# A minibinder against a Woesearchaeota ArsR-type protein

The target is an HTH arsR-type domain-containing protein from Candidatus Woesearchaeota.

Target sequence: MRCKIKGVVHKKIHSNYKKYINKLIFLNIMPEQLSSFRIVFGNTPTVKVLDFLLEHREFDYSLTEIARNADVGWSTLYQFWPGFVKLGLVKKTRNIGRATLYKLDEKNSLVKGLIELDRKVSEVMVEKELSKRSFVKVKH

Starting minibinder, 92 residues: HLTLEEAFEKALKLFNQNDSNGVLSVLIELMKEGRYDTVIEVFKRLFDEADDHDKIYNIVTAAVRNSSIEFGKRLTSELIEHLKKLEKEENQ

Predicted complex (target, then binder):
């Protein structure tokens, strides 16, 4: 053991490291761009909002913040937001002052499917981009 | 001002309390102080010690979006290298 073991550390701290390496590569090579989700499904307002919420699942946002960050107009967001609520895609989390905050409801089976789809799309797009850039040197 | 060890322990405590906004706030404050190396090391230690790597990745994404393009590329490059090292160590 080269490093001092801190507290109770098990050898089986497990992660699919390849999954996160691929996600970090995508973030590295496409830092400002359409996510792979928006490249595949289009750059419509609903897709832009879903993509934002999928990419920021650990945080909650007001509708104002969602519209701003997804680059979607207020009136457009208000037109389709009730549908997201009706399908159970989003949930209230808390209030800060007068603002209600929302995030994806990860208990919803459709949201679970979107998360998995987003992950798979990202894997495919990273693989294609790496082949184009000749990063395949690490393979046989 | 926080040392690397204090910053990591604060971030890990907030992380274990499921307070991702708190973790991000610590990291943004470090970036405002110009302590970019510390931010990178906190993330590396989180990957070493915390069990929920999905949550860590989501916080990385937020940190990248709250930083310059230059730092975002540096952070992700260092974390890619770190995770490749962890993957090799797990397979031994």

At the site, binder helices 4 and 5 lie against a target helix bearing Tyr17, Tyr20, Ile21, Leu24, Leu27 and Asn28. Binder helices 2 and 4 meet a second target patch, formed by Glu55 and the loop residues Glu58 and Phe59.

Every structure and outcome here is a computed prediction, with no measurement behind it. Each variant is built on and compared with the template, the best design so far. Mutations always refer to the binder.

## Helices 4 and 5

Variant 1 combines Tyr57Glu, Asn58Trp, Val64Leu and Ile80Tyr. Of the two designs, the template is by far the better predicted binder. In the template, binder Tyr57 rests against target Tyr20, Lys23 and Leu24, binder Asn58 hydrogen-bonds to target Glu58, and binder Ile80 meets target Leu24 and Ile25. The variant cannot be placed reliably. A charge in a hydrophobic patch and bulky rings at existing contacts are both plausible causes.

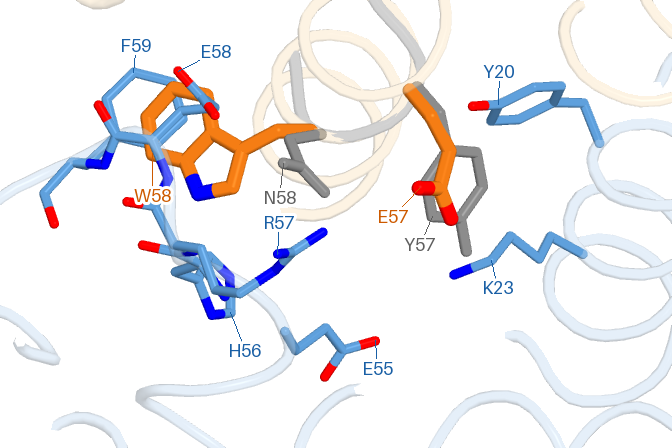
Tyr57Glu and Asn58Trp laid onto the template pose near target Tyr20, Lys23 and Glu58, with old side chains gray, new ones orange and target residues blue. Throughout, dashed lines are the polar contacts of just the one model drawn; the text goes by what most predictions agree on, which may be fewer bonds.

Variant 2 carries Leu24Tyr, Ile59Lys, Leu83Lys and Glu90Ala. It is predicted to bind far less tightly, and no dependable complex emerges. Binder Leu83 normally sits among target Tyr17, Tyr20, Ile21 and Leu24, where burying a lysine is probably costly. The other mutations alter side chains beside target Phe59 and remove the group that hydrogen-bonds to target His14.

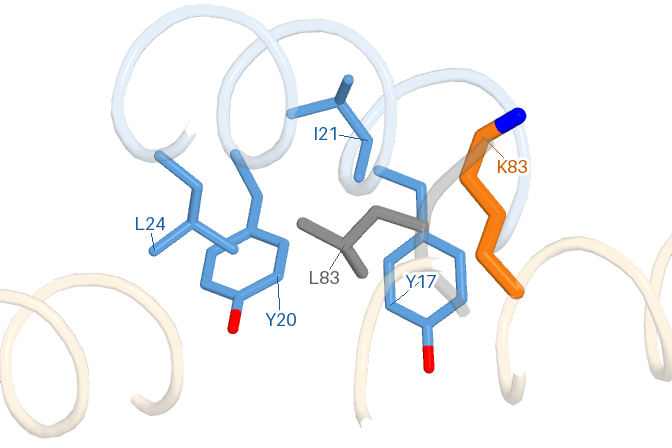
Leu83Lys with target Tyr17, Tyr20, Ile21 and Leu24.

Variant 3 introduces Glu49Gln, Arg65Lys, Leu79Pro and Glu90Lys. The modelled interaction suffers badly, and the binding mode is uncertain. Binder Leu79 only grazes target Leu24, but proline lacks a backbone amide hydrogen and may break helix 5. The template's salt bridge from Arg65 to target Glu55 and hydrogen bond from Glu90 to target His14 are also at risk.

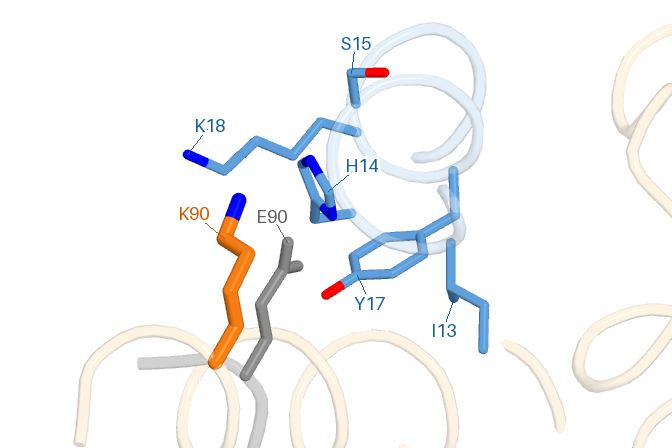
Glu90Lys with target His14, Tyr17 and Lys18.

Variant 4 pairs Glu49Lys with Leu83Phe. Predicted affinity is roughly maintained, and the template stays. Binder position 49 has no lasting contact either way. The new ring at 83 keeps target Tyr17 and Leu24 but gives up target Tyr20 and Ile21. Binder Ile80 picks up target Ile21, while binder Asp54 loses its salt bridge to target Lys19. Another hydrophobic residue seems tolerable at 83.

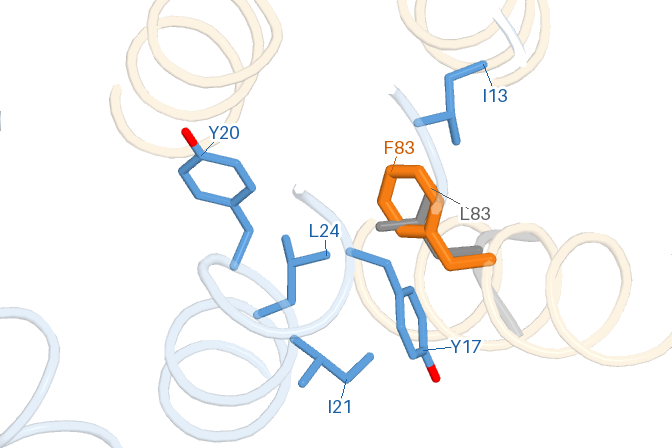
Leu83Phe with target Tyr17, Tyr20, Ile21 and Leu24.

## Helix 4 and its neighbors near target Leu27 and Glu55

Variant 5 makes Lys55Arg, Asn58Leu, Ile59Leu and Thr61Phe. Together they leave the predicted binding about where it is, and none is kept. The binder shifts, and its positions 55 and 58 let go of target Glu58. Binder Phe61 leans on target Leu27, whereas the threonine meets target Glu55. New hydrophobic contact may offset the lost hydrogen bond.

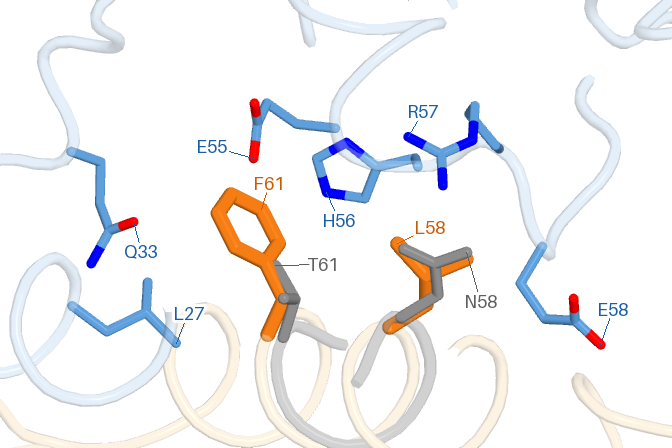
Asn58Leu and Thr61Phe with target Leu27, Glu55 and Glu58.

Variant 6 combines Ala50Val, Tyr57Leu, Arg65Tyr and Glu90Gln. Between template and variant, the better predicted binder is the variant, which becomes the template. Binder Leu57 still covers target Tyr20, Lys23 and Leu24, so a ring seems unnecessary there. Binder Tyr65 trades the salt bridge with target Glu55 for a hydrogen bond and also lies against target Gln33 and His56. Binder Gln90 hydrogen-bonds to the backbone of target Ser15 in place of target His14, while binder Val50 makes no steady contact. The gain cannot be assigned to one mutation.

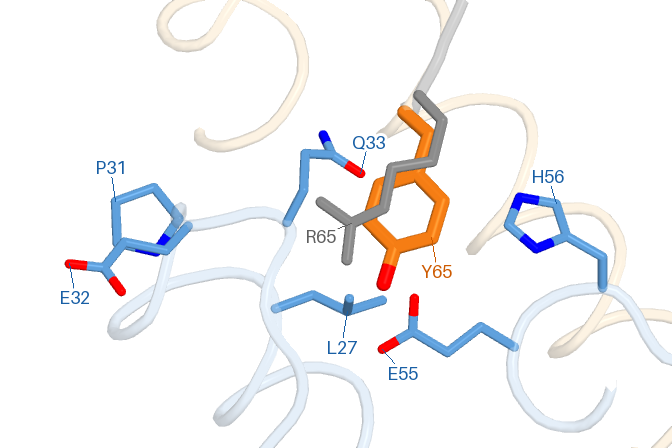
Arg65Tyr with target Gln33, Glu55 and His56.

Variant 7 pairs Leu57Lys with Ser77Glu. The binder is expected to hold the target far less tightly, and it finds no convincing pose. Lysine at 57 would bring a charge against target Tyr20 and Leu24, near the like-charged target Lys23. Glutamate may also be too long to reproduce the hydrogen bond from binder Ser77 to target Asn28.

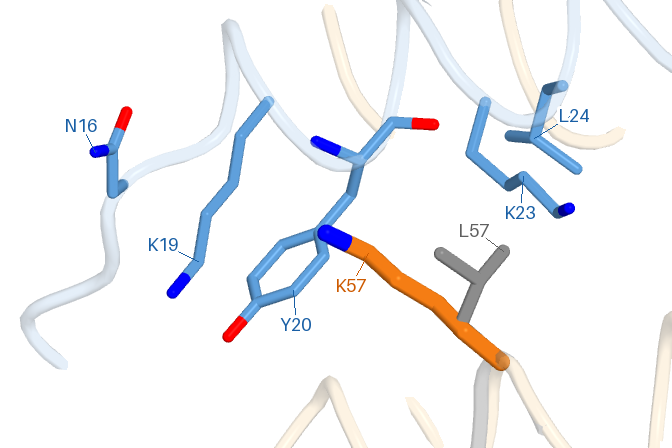
Leu57Lys laid onto the template pose near target Tyr20, Lys23 and Leu24.

Variant 8 carries Tyr65Phe, Ser77Arg, Leu83Ser and Gln90Glu. The computed interaction suffers severely, leaving no trustworthy structure. Serine at 83 is probably too small and polar to cover the patch around target Ile21 and Leu24. The other mutations all alter binder side chains that hydrogen-bond to the target, at its Glu55, Asn28 and Ser15.

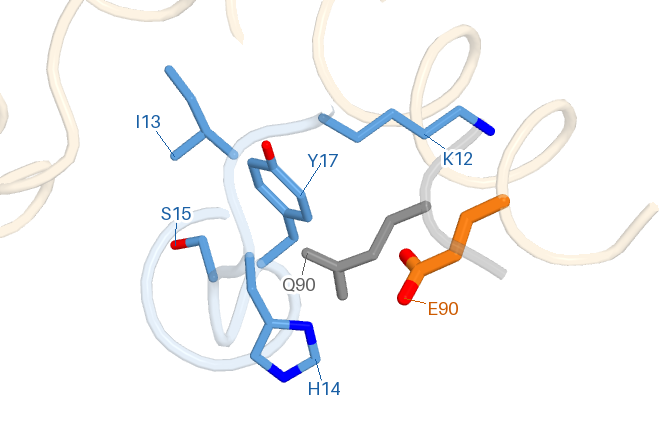
Gln90Glu laid onto the template pose near target His14, Ser15 and Tyr17.

Variant 9 introduces Glu49Tyr, Val50Tyr, Thr61Met and Lys73Leu. Predicted affinity decreases, so the template stays. Both tyrosines merely brush target Lys4, and binder position 49 loses its backbone hydrogen bond to that residue. Binder Met61 meets target Lys23 in place of target Leu27, and binder Leu73 drops the hydrogen bond to the backbone of target Asn28. The added hydrophobic surface seems a poor exchange for these polar contacts.

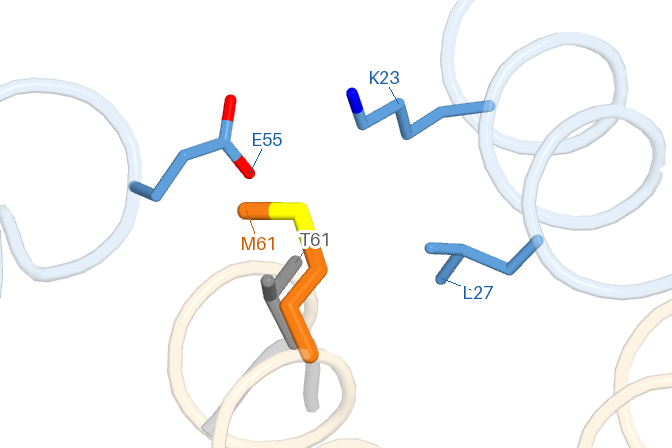
Thr61Met with target Lys23, Leu27 and Glu55.

## Around target Phe59 and Tyr20

Variant 10 makes His53Phe, Ile59Phe, Tyr65Arg and Glu87Gln. This set strengthens the predicted interaction and becomes the template. Where binder Ile59 has no steady contact, phenylalanine reaches target Glu58 and Phe59. Binder Phe53 lies against target His14 and Tyr20, giving up a hydrogen bond to target Ser15. Binder Arg65 restores the salt bridge to target Glu55, while binder Gln87 keeps target Tyr17 but loses the bridge to target Lys18. The new packing at 59 is a plausible contributor, though it is not tested alone.

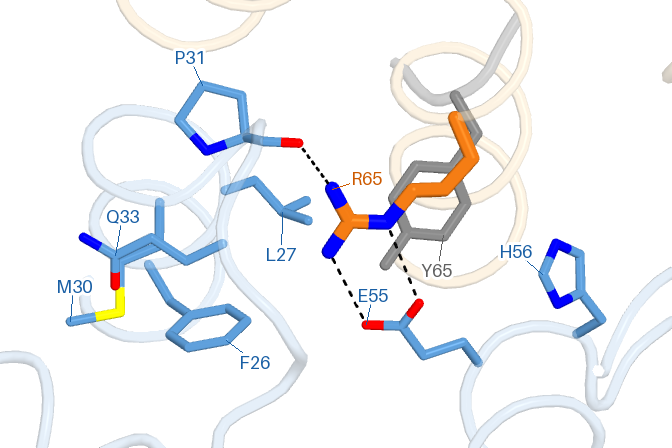
Tyr65Arg with target Gln33, Glu55 and His56.

Variant 11 combines Asp51Tyr, Phe59Leu, Leu86Ile and Glu89Asn. Of the two designs, the template is predicted to bind better. Binder Leu59 still touches target Phe59 but no longer target Glu58, suggesting that the ring's reach matters. Binder Tyr51 only skims target Lys12, and binder positions 86 and 89 have no stable contact before or after.

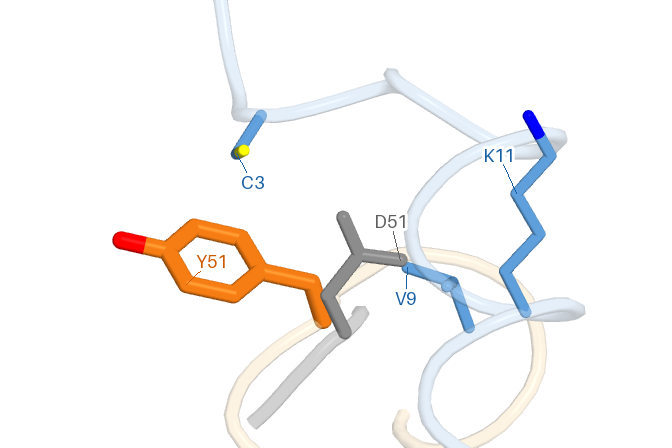
Asp51Tyr with target Cys3, Val9 and Lys11.

Variant 12 pairs Asp51Leu with Thr61Phe. It is modelled as binding much less tightly. Binder Leu51 gains target Ile13, and binder Phe61 keeps target Leu27 and Glu55, but the pose moves and binder Phe59 loses target Glu58. Since Thr61Phe is tolerated in variant 5, any harm from it must depend on its surroundings. The contacts do not readily explain so large a drop.

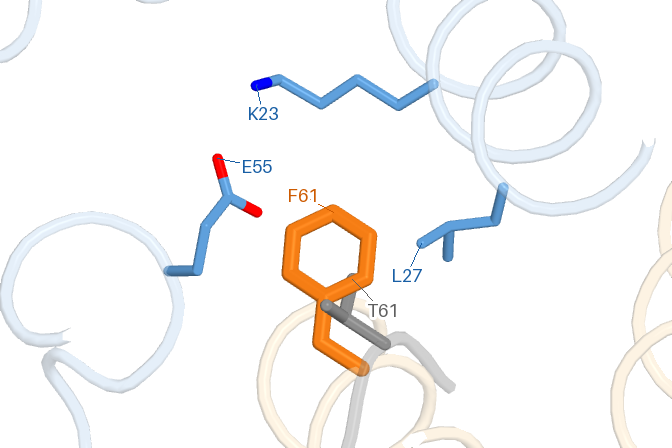
Thr61Phe with target Lys23, Leu27 and Glu55.

Variant 13 carries Ser20Leu, Phe53Tyr, Arg65Asn and Lys84Asp. The predicted interaction suffers greatly. Binder Leu20 cannot make serine's hydrogen bond to the backbone of target Glu58, and binder Lys55 and Phe59 lose touch with that residue. Binder Asn65 swaps the salt bridge with target Glu55 for a hydrogen bond to target His56. A new hydrogen bond from binder Tyr53 to target Lys11 apparently does not compensate, and binder position 84 stays peripheral.

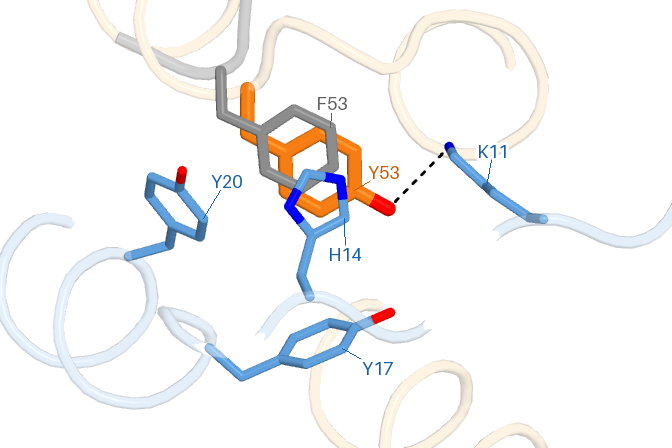
Phe53Tyr with target Lys11, His14, Tyr17 and Tyr20.

## The target loop from Arg57 to Phe59

Variant 14 pairs Asp54Glu with Leu79Ile. Predicted affinity increases, and both mutations enter the template. Binder Asp54 forms a salt bridge with target Lys19, whereas the longer glutamate pairs with target Arg57. Binder Ile79 stays on target Leu24, now joined by binder Thr76, while binder Phe53 loses target His14. The new charge pairing, the adjusted packing or both may account for the gain.

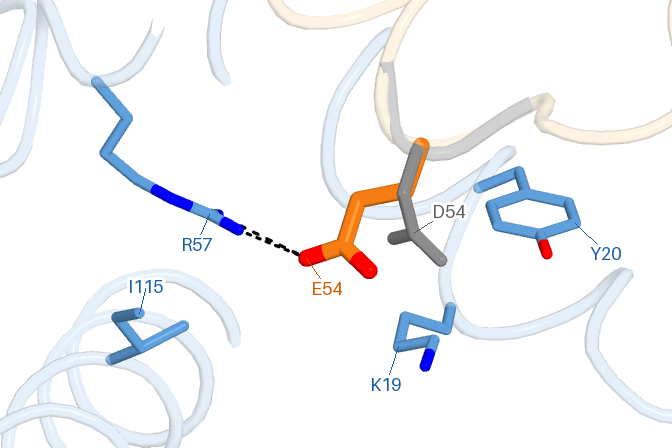
Asp54Glu with target Lys19, Tyr20 and Arg57.

Variant 15 introduces Ser20Ile, Phe53Val, Lys55Tyr and Lys84Leu. These sharply weaken the predicted interaction, and the binder's placement becomes unreliable. Isoleucine at 20 lacks the hydroxyl that bonds to the backbone of target Glu58, and tyrosine at 55 removes a positive charge beside that acidic residue. Valine at 53 probably covers less of target Ile13 and Tyr20 than the ring does.

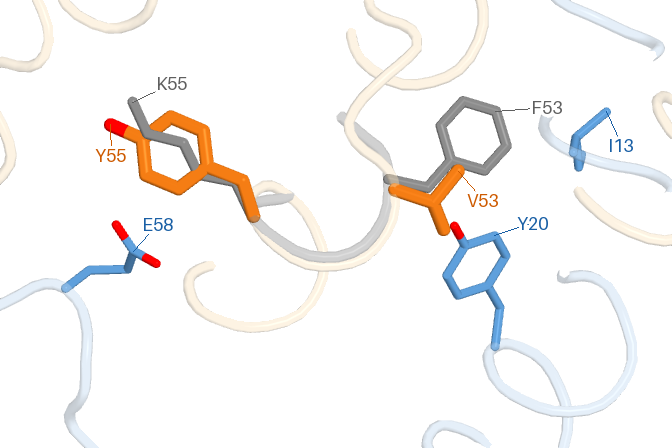
Phe53Val and Lys55Tyr laid onto the template pose near target Ile13, Tyr20 and Glu58.

Variant 16 makes Leu12Val, Ser20Phe, Asn58Gln and Ala62His. The better predicted binder is the template, by a wide margin, and the variant has no well-defined pose. In the template, binder Ser20 and Asn58 hydrogen-bond to target Glu58, and binder Ala62 sits against target Phe59. Enlarging them together likely crowds the loop. Binder Leu12 has no regular target contact, so any effect there is presumably indirect.

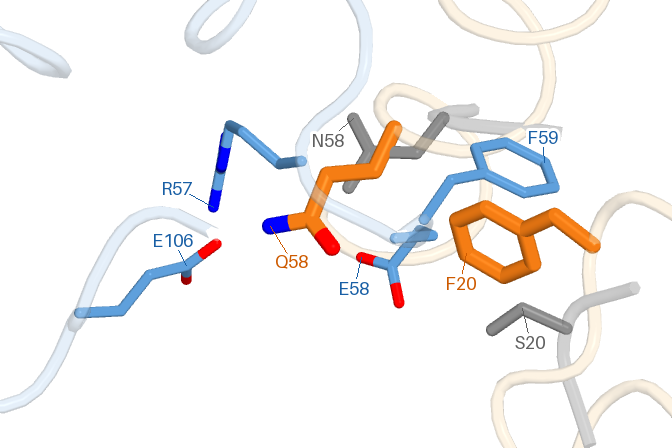
Ser20Phe and Asn58Gln laid onto the template pose near target Arg57, Glu58 and Phe59.

Variant 17 pairs Ser20Asp with Phe59Tyr. It is predicted to bind far less tightly. Binder Asp20 loses the hydrogen bond to target Glu58 and sets a negative charge beside it. The pose shifts, binder Tyr59 holds no steady contact, and binder Ala62 leaves target Phe59. Charge repulsion is a reasonable explanation, although the added hydroxyl at 59 may contribute.

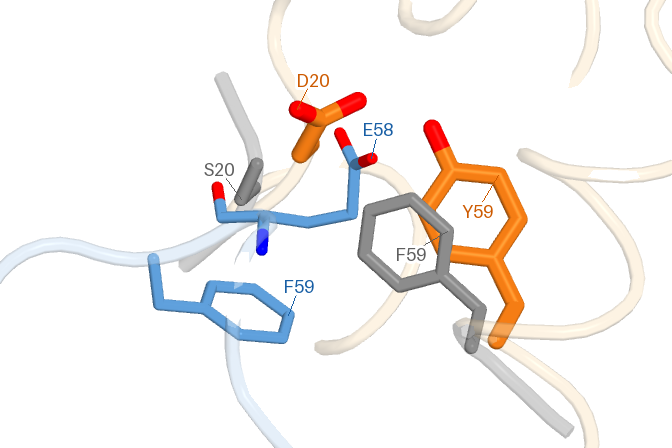
Ser20Asp and Phe59Tyr with target Glu58 and Phe59.

Variant 18 combines Asp51Ser, Phe59Ile, Ile79Leu and Gln90Ala. The modelled interaction suffers, and the template stays. Binder Ile59 loses target Glu58 and hardly reaches target Phe59, and binder Ser20 loses its hydrogen bond to that loop. Binder Ser51 gains a backbone hydrogen bond to target His14, binder Leu79 keeps target Leu24, and binder position 90 moves from target Lys11 to Ile13. The looser hold on the loop may outweigh these changes.

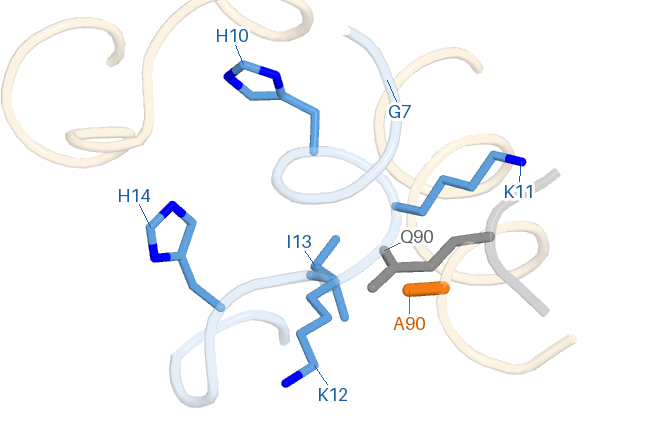
Gln90Ala with target Lys11, Ile13 and His14.

## The whole interface

The best design is variant 14, predicted to bind far better than the start, with a confidently modelled interface. It carries Ala50Val, His53Phe, Asp54Glu, Tyr57Leu, Ile59Phe, Leu79Ile, Glu87Gln and Glu90Gln.

Final sequence: HLTLEEAFEKALKLFNQNDSNGVLSVLIELMKEGRYDTVIEVFKRLFDEVDDFEKILNFVTAAVRNSSIEFGKRLTSEIIEHLKKLQKEQNQ

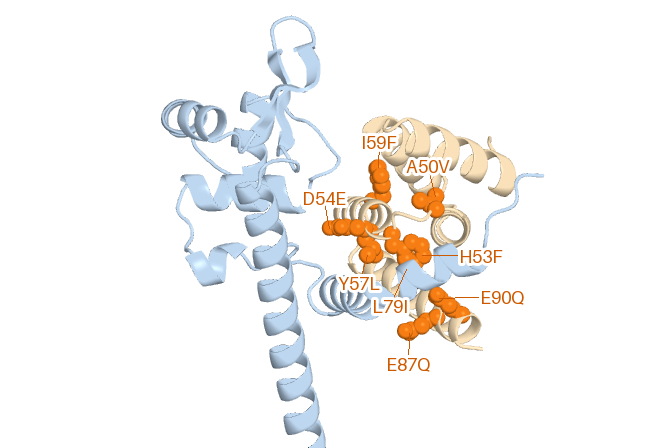
The final complex, with the target pale blue, the binder pale orange and side chains that differ from the start as orange spheres.

Along the target helix from Tyr17 to Leu27, the predictions favor a hydrophobic binder face: Phe53, Leu57, Ile79, Ile80 and Leu83, with phenylalanine tolerated at 83 and Thr61 alongside. Binder Lys73, Thr76 and Ser77 border this face with hydrogen bonds to target Asn28, and binder Gln87 bonds to target Tyr17.

At target Glu58 and Phe59, they favor phenylalanine at binder position 59, supported by binder Leu24 and the compact Ser20, Asn58 and Ala62. Binder Glu54 suits target Arg57. Arginine and tyrosine at binder position 65 each appear in improved designs, and the final arginine rests on target Leu34, so its salt bridge seems dispensable.

The predictions disfavor charge at binder position 57, charged or small polar residues at 83, bulky or acidic residues at 20, long charged residues at 77, replacement of binder Phe59, and proline within helix 5. Because every variant changes several residues, the best-supported preferences are those that recur: serine at 20, phenylalanine at 59, and hydrophobic side chains at 57 and 83.